# Designing a minibinder against an antitoxin

The target was an antitoxin from candidate division MSBL1.

Target sequence: MSETVERGGEIRKDPNICDGAPVVEGTRTRVLDIVIAFEHEGLSPDEIVDRYPQLDLGDVHSALSYYYKNVEEIKEALRKKDELWAEK

Starting binder sequence: QAKKRKLTDKEYASLLDLAYNVAKGAEAKDKEIRKIRKRMIKYIKKFLKEYGIDPKDFEKELKEYEKYRKAAEANQ

All structures and outcomes here came from computational predictions, and none was measured.

## 1. Val22Leu

Val22, in the binder's first helix, rested against target Tyr68 and formed a backbone hydrogen bond with it. With leucine there, the design was predicted to bind better and became the baseline, the best design so far, on which the next mutation was made.

Leu22 still lay against the tyrosine, but the backbone bond now came from binder Gly25. Binder Glu32 gained a salt bridge with target Lys75, and binder Ser14 switched its hydrogen bond from target Ser62 to His61. The longer hydrophobic side chain may have covered the ring better, though these surrounding shifts could also have contributed.

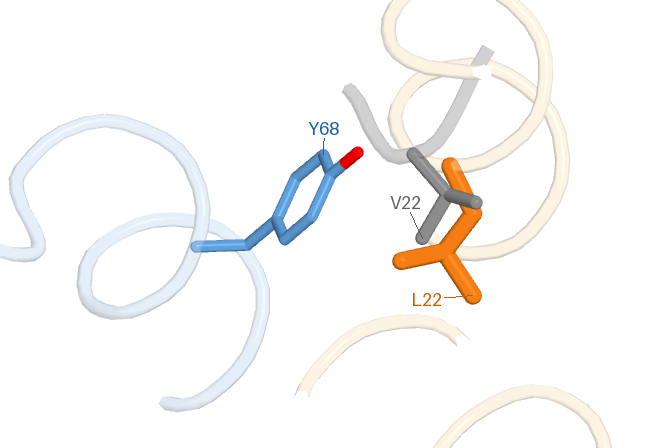
Val22Leu beside target Tyr68, with the old side chain in gray, the new one in orange and target residues in blue. Throughout, dashed lines are the polar contacts of just the one model drawn; the discussion ignores those that don't recur across predictions.

## 2. Ile33Arg

In the binder's second helix, Ile33 touched target Tyr68 and Val71. Arginine performed about as well in silico and was not kept.

Arg33 preserved both contacts and added a hydrogen bond to the backbone of target Tyr68. Its flexible carbon chain probably stood in for isoleucine, while the new bond may only have repaid the cost of taking a charged group partly out of water.

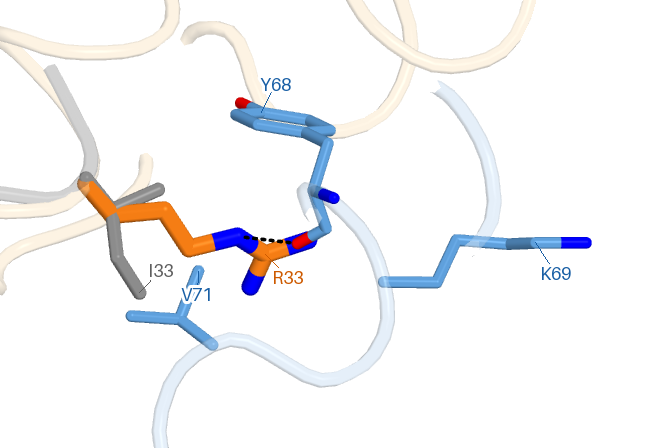
Ile33Arg with target Tyr68, Lys69 and Val71.

## 3. Glu73Lys

Glu73, in the binder's third helix, had no lasting contact with the target. Reversing its charge left predicted binding essentially unchanged, and the baseline stood. Lys73 found no partner either, so the sign of the charge probably mattered little here.

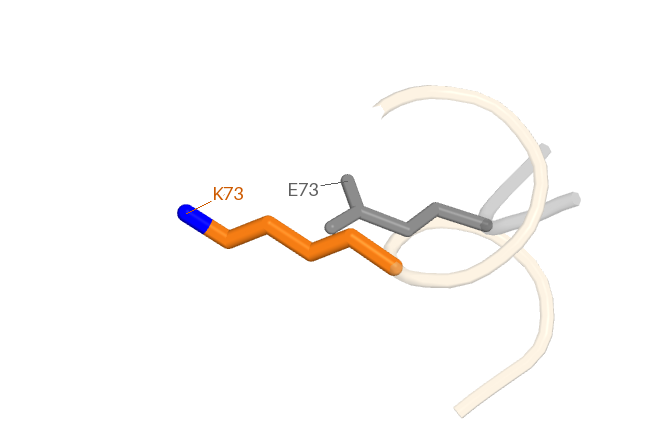
Glu73Lys, with the old binder superimposed on the new pose and no target residue near enough to show.

## 4. Lys31Glu

Binder Lys31 belonged to the second helix and did not engage the target. The glutamate variant was predicted to bind about as well and was set aside.

Glu31 also stayed clear of the interface. Elsewhere, binder Glu11 was no longer close to the like-charged target Asp56, but this brought no evident benefit.

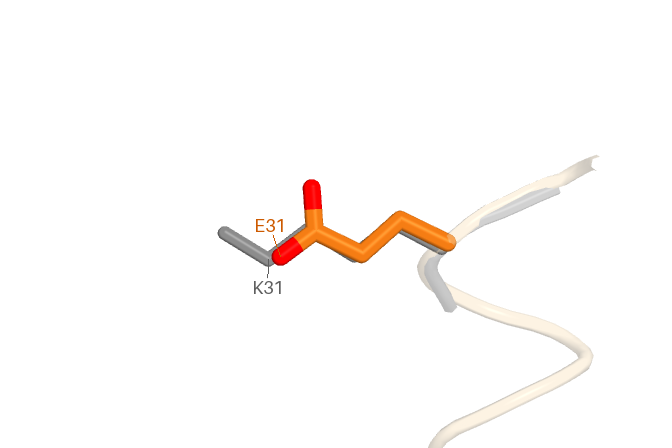
Lys31Glu, with no target residue close enough to draw.

## 5. Leu15Met

Leu15, on the binder's first helix, leaned against target His61. Methionine was predicted to leave the complex about as stable as before, so leucine stayed.

Met15 maintained the histidine contact, although binder Ile33 lost touch with target Val71. Methionine is nonpolar, pliable and close to leucine in volume, which probably let it fill the same space.

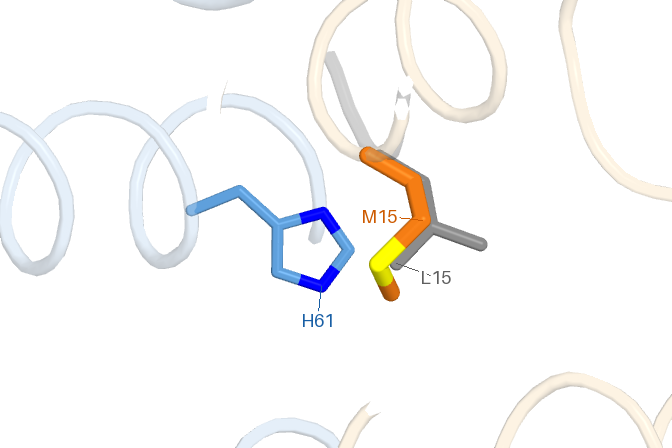
Leu15Met next to target His61.

## 6. Ala72Leu

Ala72 lay in the binder's third helix, without a regular partner on the target. Enlarging it to leucine made no appreciable difference in silico, and the mutation was dropped. Leu72 formed no persistent contact either, so its extra hydrophobic surface apparently had nothing on the target to cover.

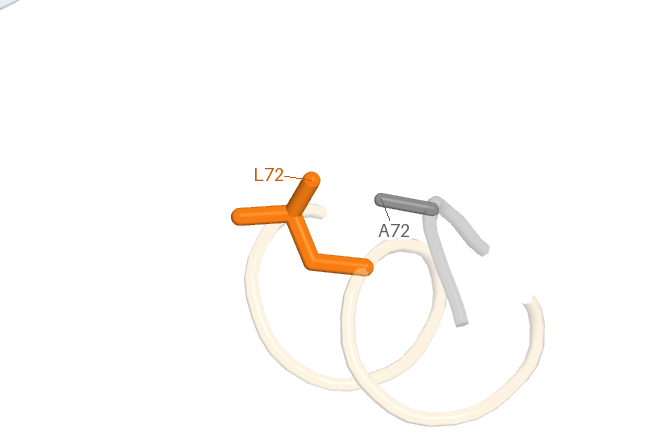
Ala72Leu, with the old binder overlaid on the new pose and no target residue in drawing range.

## 7. Gly25Ala

Gly25, in the binder's first helix, used its backbone to hydrogen-bond with target Tyr68. Alanine was predicted to diminish binding, and glycine was retained.

Ala25 lost that bond and made no lasting contact in its place. Alanine generally suits a helix better than glycine does, but here even a methyl group may have kept the tyrosine from approaching the backbone.

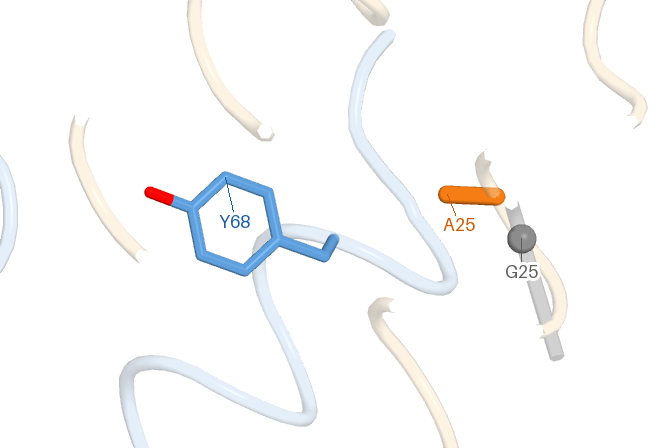
Gly25Ala alongside target Tyr68.

## 8. Glu50Lys

Glu50, in the binder's second helix, sat near target Asp46, placing like charges together. The lysine variant came out level with the baseline in silico and was not adopted.

Lys50 formed a salt bridge with Asp46, but binder Tyr51 lost its hydrogen bond to that same aspartate. One polar interaction may simply have replaced another. Salt bridges exposed to water also tend to contribute little.

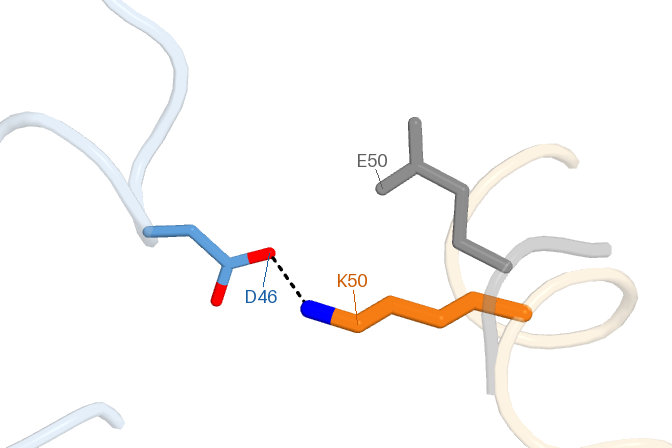
Glu50Lys near target Asp46.

## 9. Lys10Glu

On the binder's first helix, Lys10 touched Arg7 and Gly8 in a target loop. Glutamate had no clear effect on predicted binding, so the baseline was unchanged.

Glu10 kept the contact with Arg7, without forming a salt bridge, and lost the one with Gly8. This loop contact seemed to depend little on charge.

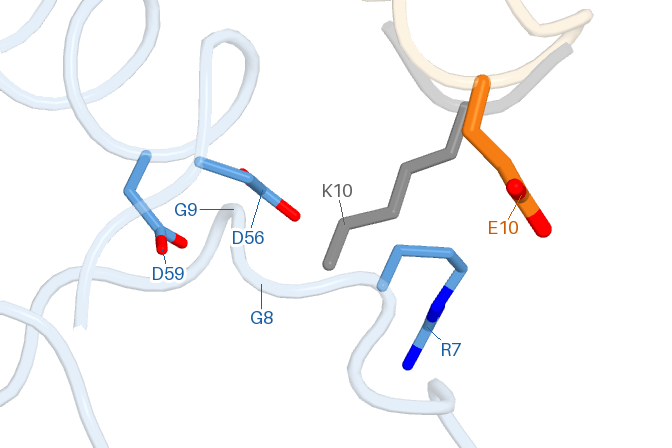
Lys10Glu with target Arg7, Gly8, Gly9, Asp56 and Asp59.

## 10. Ser14Gly

Ser14, in the binder's first helix, lay against target Gly58 and hydrogen-bonded to target His61. Replacing it with glycine was predicted to stabilize the complex. This design, which also carried Leu22, became the new baseline.

Gly14 only grazed target Gly8, Gly58, His61 and Ser62. The new contacts arose nearby: binder Asp9 met target Glu6, while binder Lys10 settled against target Asp56 and formed a salt bridge with target Asp59. Farther away, binder Met40 left target Tyr68. Removing the side chain probably let the helix seat more snugly, which may have been worth more than serine's hydrogen bond.

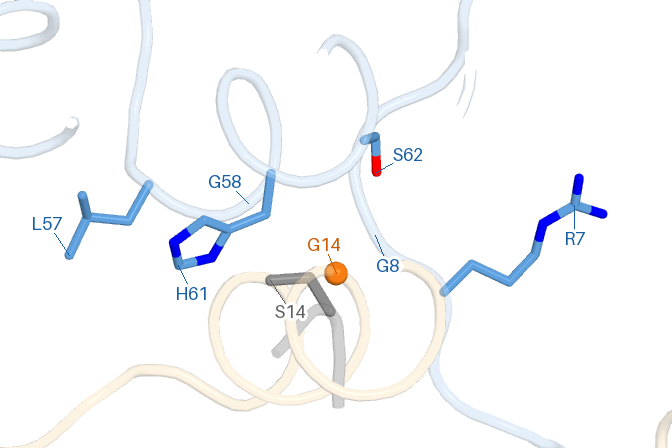
Ser14Gly among target Arg7, Gly8, Leu57, Gly58, His61 and Ser62.

## 11. Tyr68Ile

The binder's own Tyr68, in its third helix, rested on Val5 in a target loop. With isoleucine, the design was predicted to bind much as before, and the mutation was not carried forward.

Ile68 also reached the valine. A modest nonpolar contact seemed sufficient here, with no particular need for a ring or hydroxyl group.

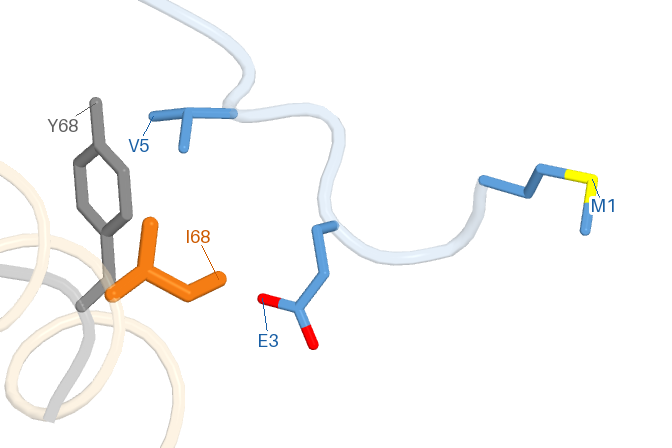
Binder Tyr68Ile with target Met1, Glu3 and Val5.

## 12. Glu27Asn

Glu27 occupied the loop between the binder's first and second helices and had no consistent target contact. Asparagine matched the baseline in silico and was not retained. Asn27 likewise went without a partner, suggesting that the lost charge had done little for the interface.

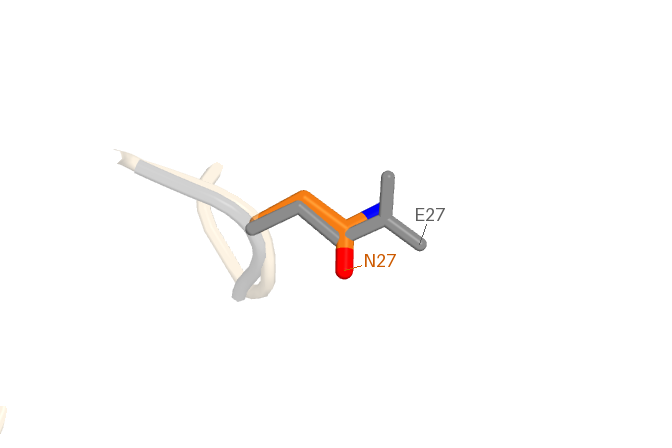
Glu27Asn, with no target residue near enough to appear.

## 13. Ile33Trp

This step returned to binder Ile33, still nestled against target Tyr68 and Val71. Tryptophan underperformed in silico, so isoleucine remained.

Trp33 touched the same residues, and the contacts alone did not explain the decline. Since the long but flexible arginine had been tolerated, a broad, rigid ring system may have been harder to fit.

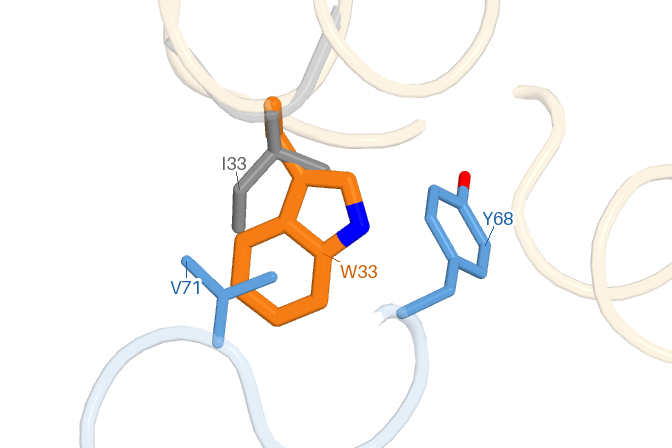
Ile33Trp against target Tyr68 and Val71.

## 14. Lys31Glu

The mutation from step 4 was tried on the baseline containing Gly14, where binder Lys31 still lacked a target partner. Predicted binding again held steady, and lysine was kept. Glu31 made no lasting contact, supporting the view that this position lay outside the interface.

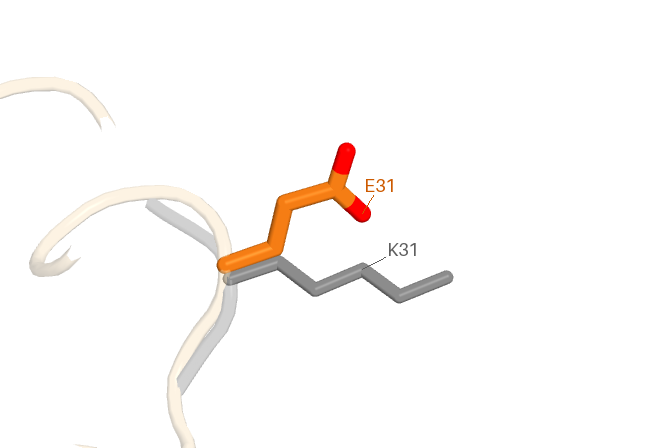
Lys31Glu, again with no target residue in drawing range.

## 15. Phe47Glu

Phe47, in the binder's second helix, covered target Leu57 and His61. Glutamate was predicted to destabilize the complex and was discarded.

Glu47 lost both contacts and put a negative charge near target Asp46. The first helix also shifted its contacts: binder Glu11 and Leu15 gained backbone hydrogen bonds to target His61, while binder Asn21 lost its bond to target Ser65. Lost aromatic packing was a likely cause, perhaps compounded by charge repulsion.

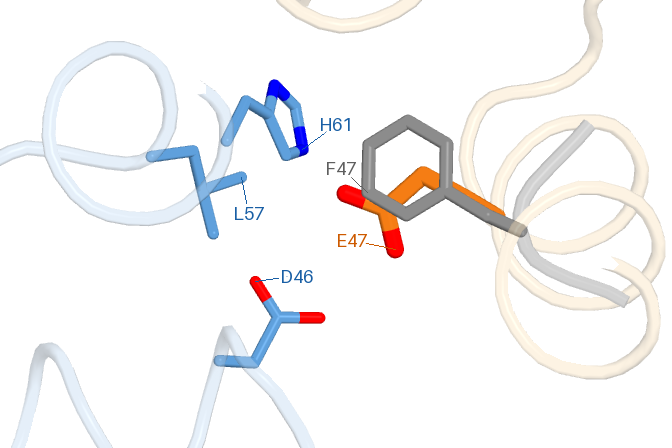
Phe47Glu with target Asp46, Leu57 and His61.

## 16. Leu18Gln

Leu18, in the binder's first helix, fitted against Leu64 and Ser65 on a target helix. The glutamine variant was predicted to bind far worse, and the baseline stood.

Gln18 held on to Ser65 but lost Leu64. Binder Asp9 and Ala13 also parted from target Glu6, and binder Lys10 stopped packing against target Asp56. A polar amide was probably a poor substitute in a leucine-to-leucine contact that helped position the whole helix.

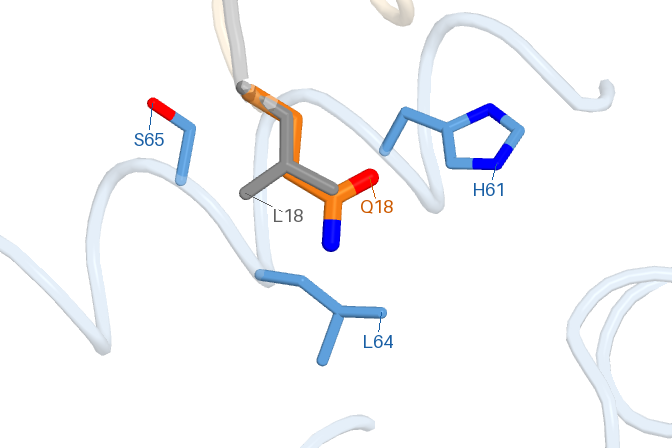
Leu18Gln with target His61, Leu64 and Ser65.

## 17. Leu15His

Binder Leu15, still lying against target His61, was next changed to histidine. The variant underperformed by a wide margin in silico and was rejected.

The prediction gave no reliable placement of the binder, so no contacts could be assigned to His15. Given that methionine had been tolerated, histidine's polarity or its rigid ring may have been responsible.

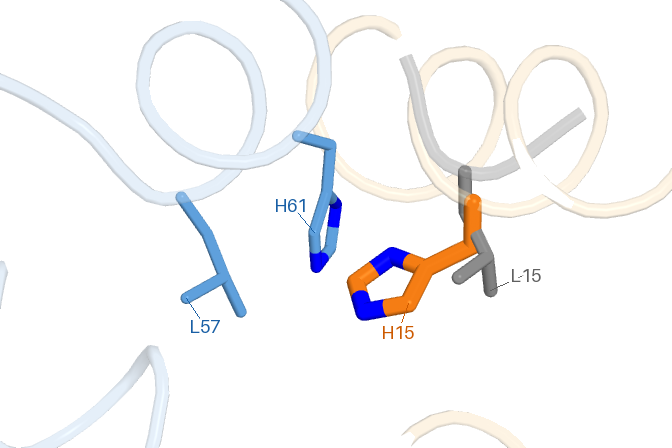
Leu15His near target Leu57 and His61.

## 18. Leu15Tyr

Tyrosine was then tried in place of the same binder leucine, the neighbor of target His61. It was predicted to diminish binding sharply, and Leu15 was retained.

Tyr15 still touched the histidine, while binder Tyr68 lost target Val5, too small a change to explain so large a drop. Together, the variants at position 15 suggested a site that accepted aliphatic side chains of moderate size but not rings bearing polar groups.

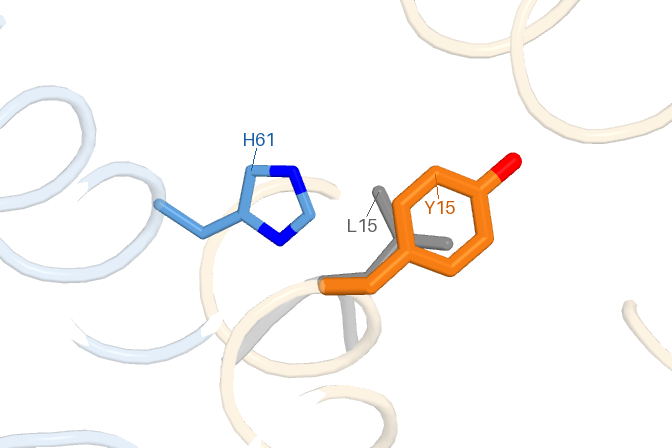
Leu15Tyr beside target His61.

## 19. Phe47Ile

Binder Phe47, whose ring spanned target Leu57 and His61, was changed to isoleucine. The design was predicted to bind worse, so phenylalanine stayed.

Ile47 made no sustained contact with the target, and contacts around binder Asp9, Lys10 and Glu11 rearranged. Isoleucine, like glutamate, lost the packing on both target residues, but without introducing a charge. Hydrophobicity alone was apparently insufficient, and the position probably needed the reach and flat face of the ring.

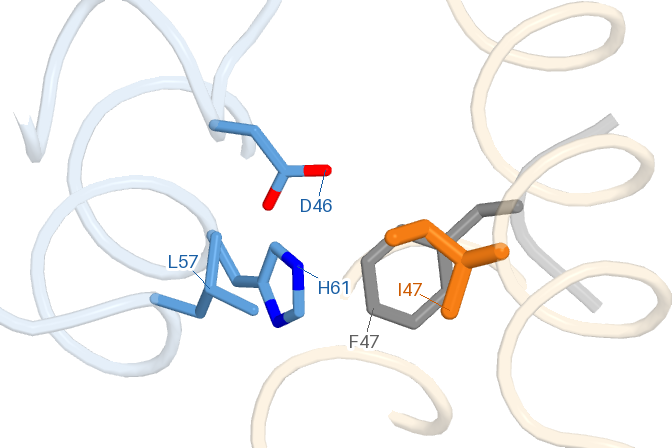
Phe47Ile with target Asp46, Leu57 and His61.

## The final design and what the target favored

The best design came from step 10 and carried Val22Leu and Ser14Gly. It was predicted to bind far better than the starting design, with a confidently modelled interface.

Final binder sequence: QAKKRKLTDKEYAGLLDLAYNLAKGAEAKDKEIRKIRKRMIKYIKKFLKEYGIDPKDFEKELKEYEKYRKAAEANQ

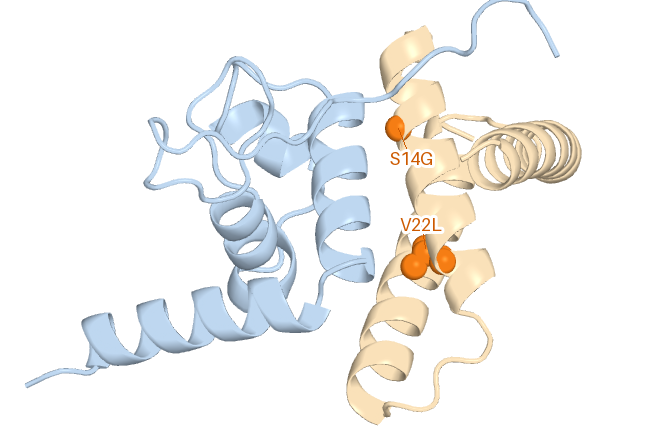
The final complex, with the target in pale blue, the binder in pale orange and side chains that differ from the start as orange spheres.

The predictions favored a closely fitted, largely nonpolar surface along the target helix running from Leu57 to Tyr68. On the binder, this meant leucine at 18 against target Leu64, leucine or methionine at 15 against His61, and phenylalanine at 47 across Leu57 and His61. Around target Tyr68, they favored leucine over valine at binder position 22 and accepted isoleucine or arginine at 33. Binder Met40 and Tyr43 also lined the interface, but were never varied.

Small residues mattered too. Glycine was preferred to serine at binder position 14, opposite target Gly58, and to alanine at 25, beside target Tyr68, probably because it allowed a close approach.

The predictions argued against glutamine at binder position 18, histidine or tyrosine at 15, tryptophan at 33, and glutamate or isoleucine at 47. Changes away from the interface, at 27, 31, 72 and 73, offered no gain. Neither did charge reversals at 10 and 50, although both were tested before Gly14 was introduced and Lys10 acquired its salt bridges. Overall, the predictions favored well-fitted side chains and room for the backbone over added bulk or extra polar bonds.